The target is a DUF86 domain-containing protein from Candidatus Pacearchaeota, possibly a single domain of the full protein. Its site is largely helical, with adjoining loops, and mixes hydrophobic side chains with acids and lysines. The binder is a nanobody.

Target sequence: MYDIERIGKIVSDIERYLKEIEGYNINFTKDLEDSKNYHASSMIVFAIFNRIIDLGGEIISAERLGAPNAYQDIMPLLAKAGLMNKSEAEDLNKLVIKRNILAHFYEDIDEKELFSILKELVLVKKFVEKIKKRISKNREI

Starting nanobody: QVQLQESGGGLVQPGGSLRLSCAASGSDFMLGLMGWYRQPPGKQREWVATIIVSGSINYADSVKGRFAISRDNAKNTVYLQMNDLKPEDTAVYYCNAETLASESWGQGTQVTVSS

The two are predicted to dock like this:
């Protein structure tokens, strides 16, 4: 059974974070040479990745899809359940893995890699849309 | 605002090949997801293939093994290599690009597979 209130909060947070990063108007890698842009973007991306892990976990728990041993197990379990195809899950899983790189305080991610991550945030938007559609479909029963 | 320009369509015989190109221009944030759709005569637009900036690819079952999508991130250009073309591949082919903020479509390029 879906925890609609918790899922709704997580989705709302993700959508707010995506809108915030859109509002930074980062259009080129050089825009990340500005320290404020770099750190704000890095922090928002880290928050987004934690929230998609949380969202995937809520679906796995509600649909009893298994017990992930690590964050990188989440997207494959959702793909096995038919939420997305294997390639889509692999793409999202690469983003989840990059969450661990962002957590390392000894090495900053370079501006080119951070910009590449920003380009891929459309995949998070698509993931949230798939989750919403799946919950809506399953609640009809 | 991203603008998309398709090229490479034309008339080809069954079993032939064509390579479509789609060049993106503008100052938008990024083209994280690009792809191809097609609209056969008298039918609705249907998905063909997508590719993300990191290179991951998806195809519709009807074209898998015959079509190959690729991209050049430095040029913001996506390509569709179409091999072993069949009459049912006849359609207007549209390039699509999606960002966080927007979705953009090209004007289309006609591909006709006929004897």
């Amino acid at each position: 059974m879906y925890d609609i209130e918790r899922i709704g909060k997580i989705v709302s947070d993700i959508e707010r974070y995506l809108k915030e990063i859109e509002g930074y108007n980062i259009n080129f890698t050089k825009d990340l040479e500005d320290s404020k842009n770099y750190h704000a973007s890095s922090m928002i991306v880290f928050a987004i990745f934690n929230r998609i892990i949380d969202l995937g976990g809520e679906i796995i728990s509600a649909e009893r899809l298994g017990a992930p041993n690590a964050y990188q197990d989440i997207m494959p379990l959702l793909a096995k359940a038919g939420l997305m195809n294997k390639s889509e899950a692999e793409d999202l899983n690469k983003l989840v893995i990059k969450r661990n790189i962002l957590a390392h305080f000894y090495e900053d991610i370079d501006e080119k890699e951070l910009f590449s991550i920003l380009k891929e945030l459309v995949l998070v938007k698509k993931f949230v849309e798939k989750i919403k559609k799946r919950i809506s479909k399953n609640r009809e029963i | 605002q991203v603008q998309l320009q398709e090229s490479g369509g034309g008339l080809v015989q069954p079993g032939g090949s064509l390579r479509l190109s789609c060049a993106a221009s503008g100052s938008d944030f990024m083209l994280g997801l690009m792809g191809w759709y097609r609209q056969p005569p008298g039918k609705q637009r249907e998905w063909v293939a997508t590719i993300i900036v990191s290179g991951s690819i998806n195809y519709a079952d009807s074209v898998k093994g015959r079509f190959a999508i690729s991209r050049d991130n430095a040029k913001n250009t996506v390509y569709l290599q179409m091999n072993d073309l069949k009459p049912e591949d006849t359609a207007v082919y549209y390039c699509n690009a999606e960002t966080l903020a927007s979705e953009s479509w090209g004007q289309g390029t006609q591909v006709t597979v006929s004897s």

Every structure and every verdict on binding here is computed, not measured. Residues are numbered sequentially along each chain, not by an antibody scheme. Each round makes one or more swaps in the best design so far, called the parent.

## Round 1: position 33

L33E is a probable impairment to binding. The binder's Leu33, in CDR1, only grazes the target's Val122, and with glutamate there the complex has no reliable predicted pose. The old contact is too slight to explain this, though the surroundings may matter: the binder's Glu98 already pairs with the target's Lys125 and Lys126, and a second acid might compete with it. The parent stays.

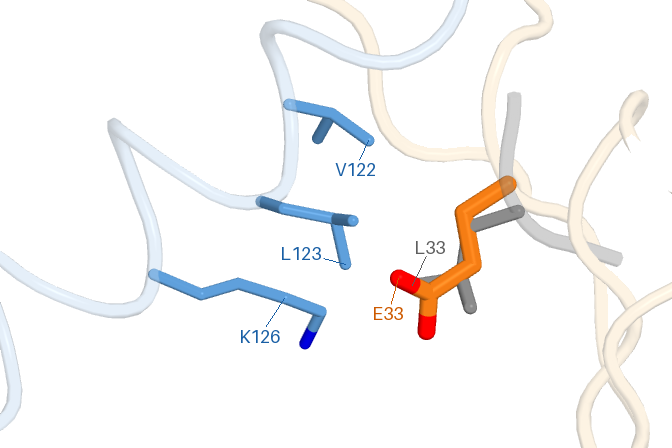
L33E beside the target's Val122, Leu123 and Lys126, with the old side chain gray, the new one orange and target residues blue. Only one of the repeated predictions is pictured each time, with dashes for its possible hydrogen bonds; the discussion ignores those that don't recur across predictions.

## Round 2: position 31

With L31I, predicted binding improves. The binder's Leu31 makes no steady contact, and isoleucine merely brushes the target's Lys119, so the benefit is probably indirect, perhaps a reshaping of CDR1. The binder's Phe29 and Met30 gain packing on the target's Phe28 and Ile26, respectively. The binder's Asn58 moves its hydrogen bond from the target's Asn85 to Ser87, while the binder's Glu98 loses Val122 and Lys125. The swap is kept.

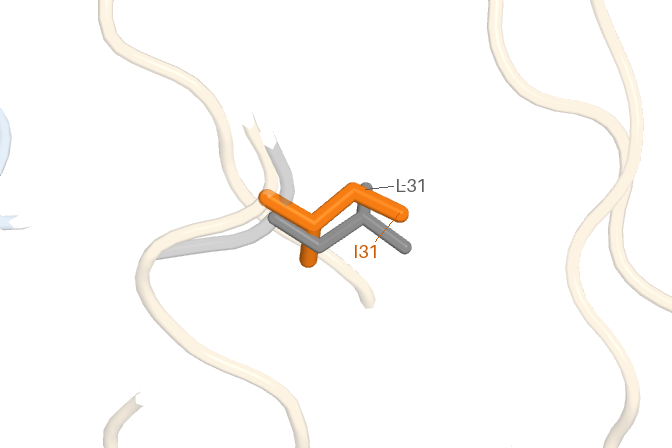
L31I, with no target residue close enough to be drawn.

## Round 3: positions 53 and 57

The model suggests that V53H with I57M leaves recognition of the target about the same. In CDR2, Val53 packs on the target's Lys119 and Glu120, whereas histidine lies against Ser116 and Lys119. Methionine at 57 skims the target's Ser87, just as isoleucine does. Small gains and losses elsewhere appear to cancel, and neither swap is kept.

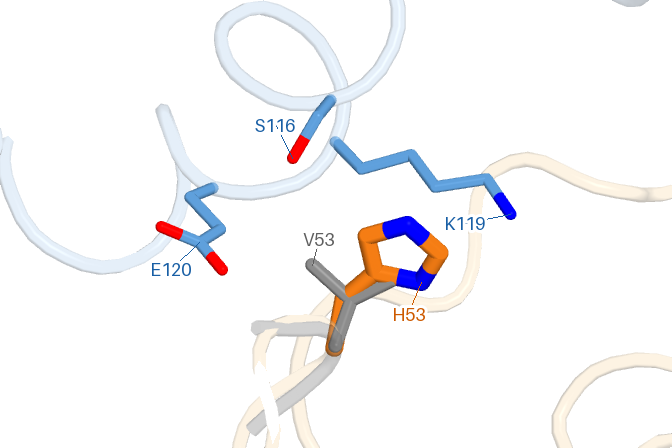
V53H beside the target's Ser116, Lys119 and Glu120.

## Round 4: positions 29, 33 and 98

Applied to the parent, F29S, L33E and E98L together favor binding in the prediction. Ser29 keeps the packing of Phe29 on the target's Phe28 and adds a hydrogen bond to the backbone of Asn27. Positions 33 and 98 trade roles. Glu33 replaces leucine's packing on the target's Lys126 with a salt bridge, while Leu98, in CDR3, gives up glutamate's bridge to that lysine and packs on both it and Val122.

L33E alone fared worse in round 1, so its effect seems to depend on context, plausibly on the removal of the other acid. No single swap can take the credit, and all three are carried forward.

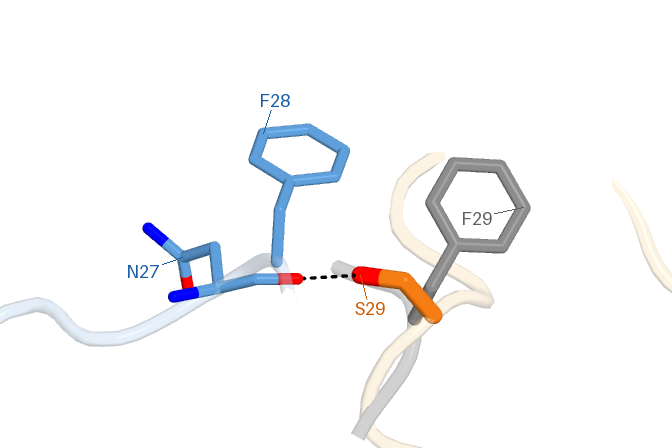
F29S beside the target's Asn27 and Phe28.

## Round 5: position 33

E33W is a probable severe impairment. The binder's Glu33 forms a salt bridge with the target's Lys126, and the tryptophan variant cannot be placed with confidence. Leucine serves here in earlier parents without any charge, so the bulk of the indole is a likelier cause than the lost bridge alone. Glu33 stays.

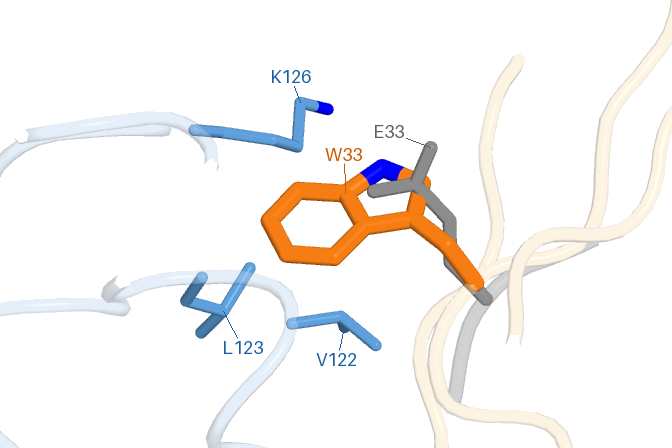
E33W laid onto the parent's pose, beside the target's Val122, Leu123 and Lys126.

## Round 6: position 100

With L100K, predicted binding suffers badly. The binder's Leu100, in CDR3, nestles among the target's Leu18, Ile21, Glu22, Leu121 and Lys125, and its backbone hydrogen-bonds to Lys125. With lysine, no dependable pose emerges. Leucine probably acts as an anchor in a largely hydrophobic patch, where burying a charge would be costly even with Glu22 nearby. The swap is dropped.

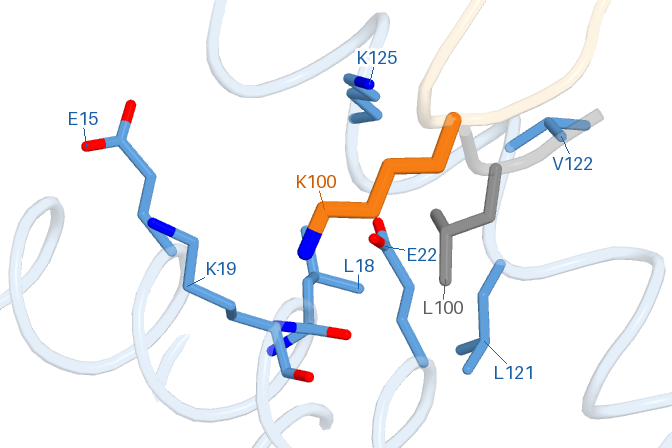
L100K laid onto the parent's pose, among target residues including Leu18, Glu22, Leu121 and Lys125.

## Round 7: position 98

The model suggests that L98F makes little difference to recognition. Phenylalanine preserves leucine's packing on the target's Val122 and Lys126 and also reaches Lys125. Meanwhile CDR1 rearranges its hydrogen bonds to the target's Asn27, and the binder's Ile52 loses its packing on Asp91. There appears to be room for a ring, but no net reward, so Leu98 remains.

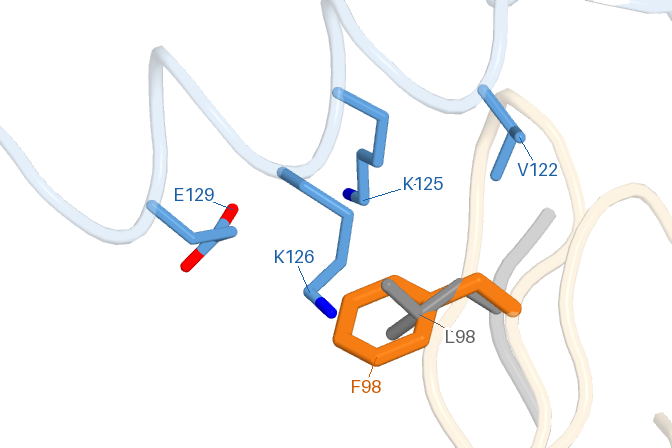
L98F beside the target's Val122, Lys125, Lys126 and Glu129, with the old binder laid onto the new pose.

## Round 8: positions 54 and 98

Made in the parent, S54R and L98A are predicted to disfavor binding. Ser54, in CDR2, hydrogen-bonds to the target's Glu120. Arginine forms salt bridges with Glu113 and Glu120, but also brings its positive charge close to the target's Lys98. On the binder, Ala98 scarcely reaches the Val122 and Lys126 that leucine covers. Repulsion, lost packing or both may outweigh the new bridges, and the pair is discarded.

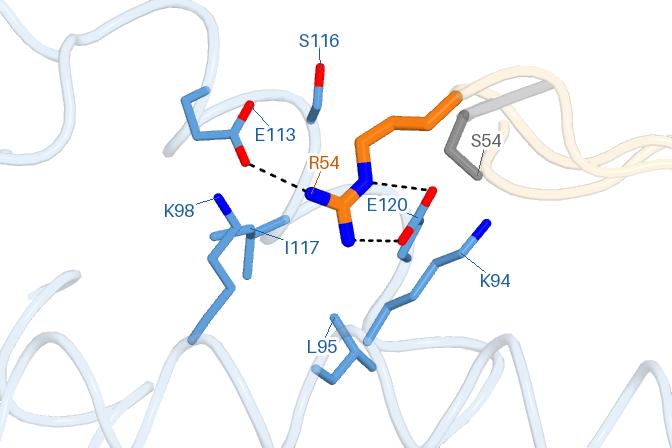
S54R among target residues including Lys98, Glu113, Ser116 and Glu120.

## Round 9: positions 56 and 101

S56P with A101V is a probable setback. Ser56, in CDR2, hydrogen-bonds to the target's Asp91, whereas proline has no donor and makes only glancing contact. In CDR3, Val101 packs on the target's Lys19 and Glu22, going beyond alanine's light touch on Glu22. The binder also loses the packing of Ile52 on Asp91 and of Val53 on Glu120. A loosened CDR2 is a plausible cause, though the swaps are not tested apart. Neither is kept.

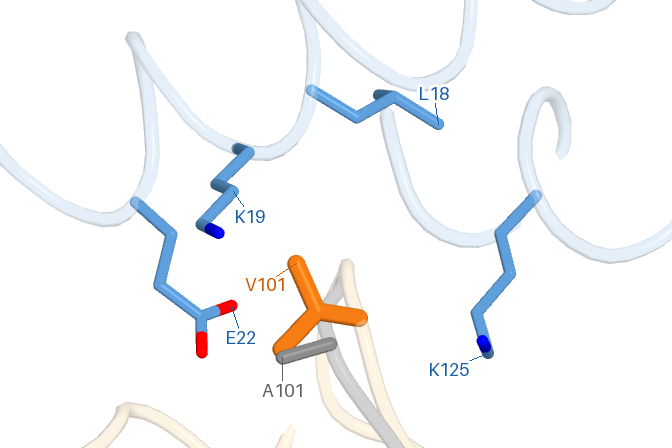
A101V beside the target's Leu18, Lys19, Glu22 and Lys125, with the old binder laid onto the new pose.

## Round 10: positions 33 and 53

With E33L and V53S, computed binding improves. Position 33 returns to leucine, exchanging the salt bridge with the target's Lys126 for packing against it. Ser53 replaces valine's packing on Lys119 and Glu120 with a hydrogen bond to Glu120, and the binder's Ser54 gains a backbone hydrogen bond to the same acid. Small donors seem well matched to this carboxylate, and the bridge to Lys126 appears dispensable. The swaps share the credit and both enter the parent.

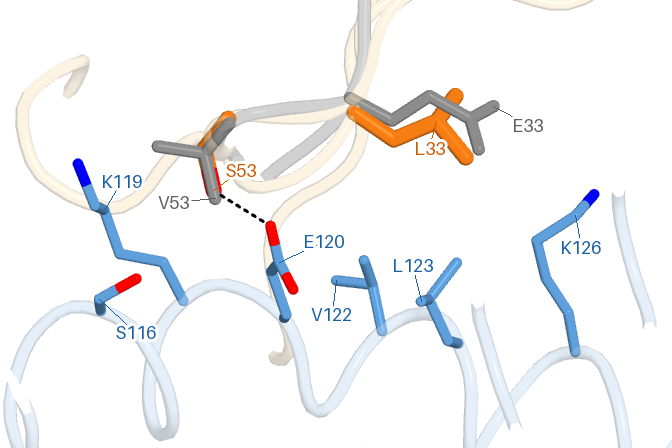
V53S and E33L, with target residues including Lys119, Glu120, Val122 and Lys126.

## Round 11: position 56

The model suggests that S56F greatly hinders recognition. The binder's Ser56 hydrogen-bonds to the target's Asp91, and phenylalanine leaves the complex without a trustworthy pose. Like proline in round 9, it lacks the hydroxyl, and its ring may also crowd the aspartate. Serine stays.

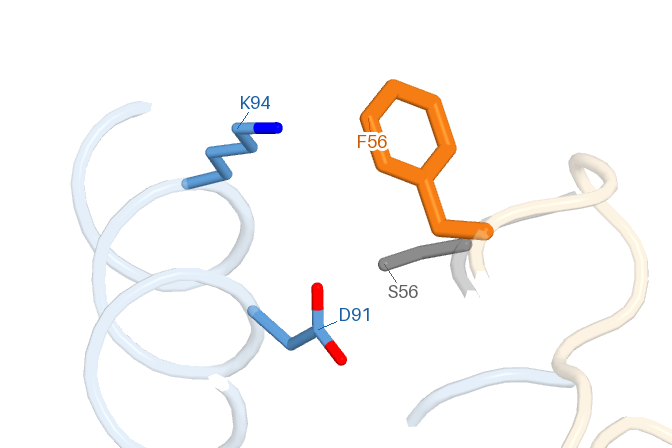
S56F laid onto the parent's pose, beside the target's Asp91 and Lys94.

## Round 12: position 99

Applied to the parent, T99V is expected to disfavor binding strongly. Thr99, in CDR3, only brushes the target's Val122, yet the valine variant has no convincing pose. The contacts do not explain this. Since the two side chains are nearly the same shape, the hydroxyl may help hold the loop that presents the binder's Leu100. Threonine is retained.

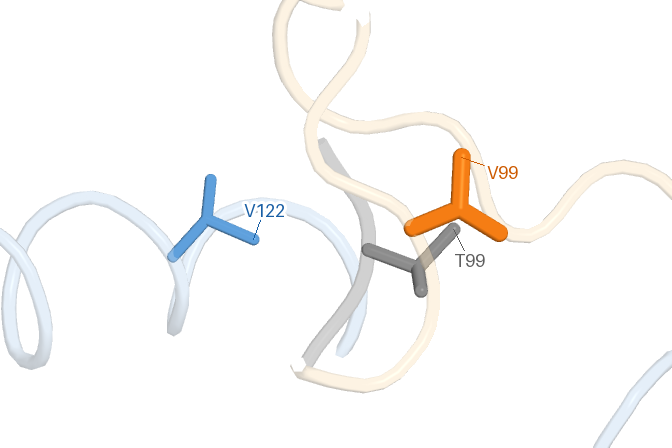
T99V laid onto the parent's pose, beside the target's Val122.

## Round 13: positions 57, 99 and 100

I57N, T99W and L100K together are a probable major impairment. The nanobody adopts a different pose, in which Asn57 grazes the target's Val122, where Ile57 grazed Ser87. Neither Trp99 nor Lys100 holds a steady contact, so leucine's packing on the target's Leu18, Ile21 and Leu121 is gone. L100K was very damaging alone in round 6 and could suffice to explain the result. None is kept.

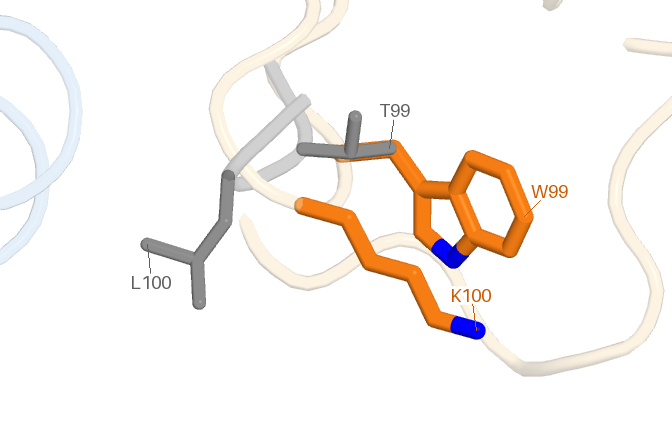
L100K and T99W, with the old binder laid onto the new pose and no target residue close enough to be drawn.

## Round 14: position 58

With N58Y, predicted binding is essentially unaffected. Asn58, in CDR2, hydrogen-bonds to the target's Asn85 and packs on Ser87. Tyrosine packs on Ser87 and Glu88 and bonds to Asp91 instead. The binder's Ser53, however, loses its hydrogen bond to the target's Glu120. The exchange looks roughly even, and the parent is unchanged.

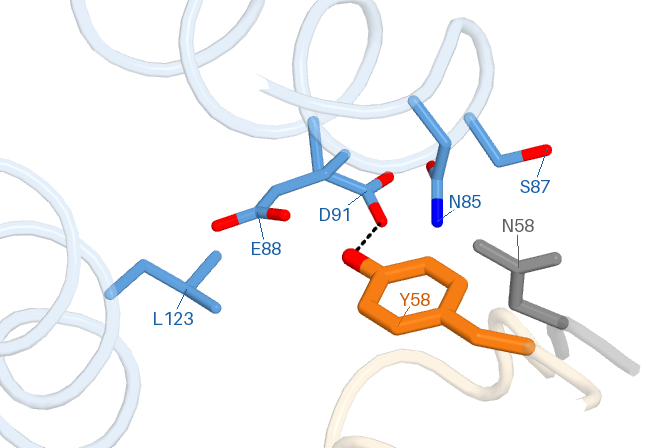
N58Y beside the target's Asn85, Ser87, Glu88, Asp91 and Leu123.

## Round 15: positions 32 and 99

The model suggests that G32E with T99I severely hinders recognition. The binder's Gly32, in CDR1, lightly touches the target's Lys119 and Val122, and Thr99 lightly touches Val122. In the variant the pose changes and neither new residue makes steady contact. Glutamate may not fit where glycine sits, but isoleucine also removes the hydroxyl implicated in round 12, so the blame cannot be divided. Both are dropped.

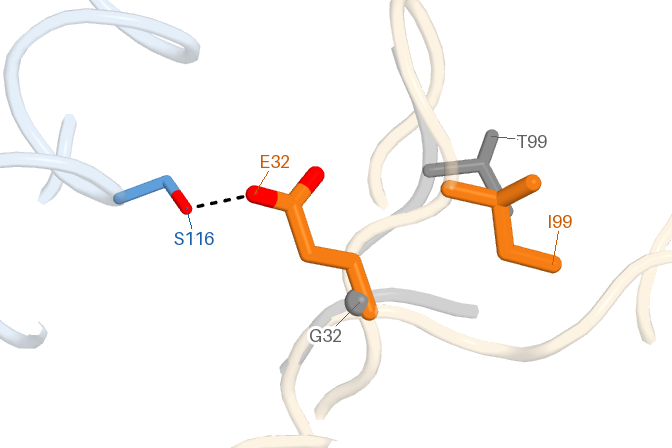
G32E and T99I with the target's Ser116, the old binder laid onto the new pose.

## Round 16: positions 28 and 57

Applied to the parent, D28T and I57T favor binding in the model. Binder position 28, in CDR1, has no steady contact as either aspartate or threonine. At 57, isoleucine's faint touch on the target's Ser87 becomes a backbone hydrogen bond, perhaps because threonine lets CDR2 settle closer. That is the visible gain, but an indirect contribution from D28T cannot be excluded. Both swaps are kept.

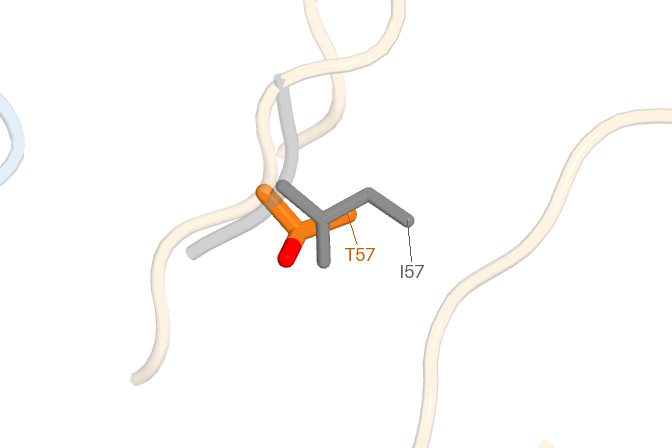
I57T, with no target residue close enough to be drawn.

## What the target wants

The design from round 16 is the best overall, with a confidently modelled interface and far better predicted binding than the start. It carries D28T, F29S, L31I, V53S, I57T and E98L.

Final nanobody: QVQLQESGGGLVQPGGSLRLSCAASGSTSMIGLMGWYRQPPGKQREWVATIISSGSTNYADSVKGRFAISRDNAKNTVYLQMNDLKPEDTAVYYCNALTLASESWGQGTQVTVSS

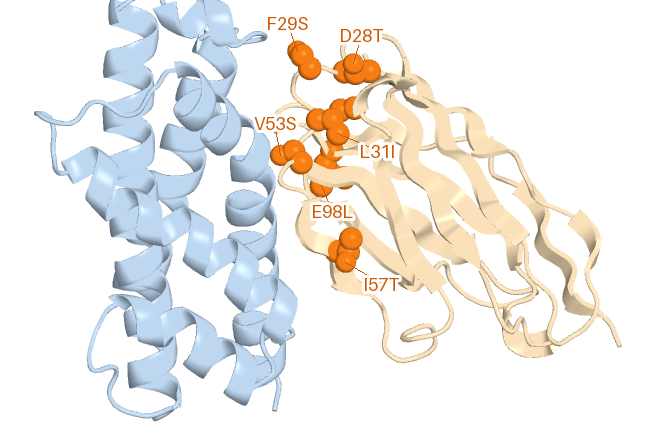
The final complex, with the target pale blue, the binder pale orange and side chains that differ from the start as orange spheres.

The predictions favor a hydrophobic anchor at binder position 100, where leucine packs on the target's Leu18, Ile21 and Leu121, with threonine preceding it at 99. In CDR1, Ser29 bonds to the backbone of the target's Asn27, Met30 lies against Phe115, Leu118 and Lys119, and Leu33 rests on Lys126. Isoleucine is preferred to leucine at 31, and leucine and phenylalanine serve about equally at 98.

In CDR2 the predictions favor small polar residues beside the packing of Ile52 on the target's Asp91 and Leu123. Ser53 and Ser54 bond to Glu120, Ser56 to Asp91, the Thr57 backbone to Ser87, and Asn58 to Asn85.

They argue against lysine at 100, large rings at 33 or 56, losing the hydroxyl at 99 and, more tentatively, acids at both 33 and 98. Extra contacts or salt bridges do not by themselves improve predicted binding, which tends to be best when the leucine anchor and the CDR2 hydrogen bonds hold together.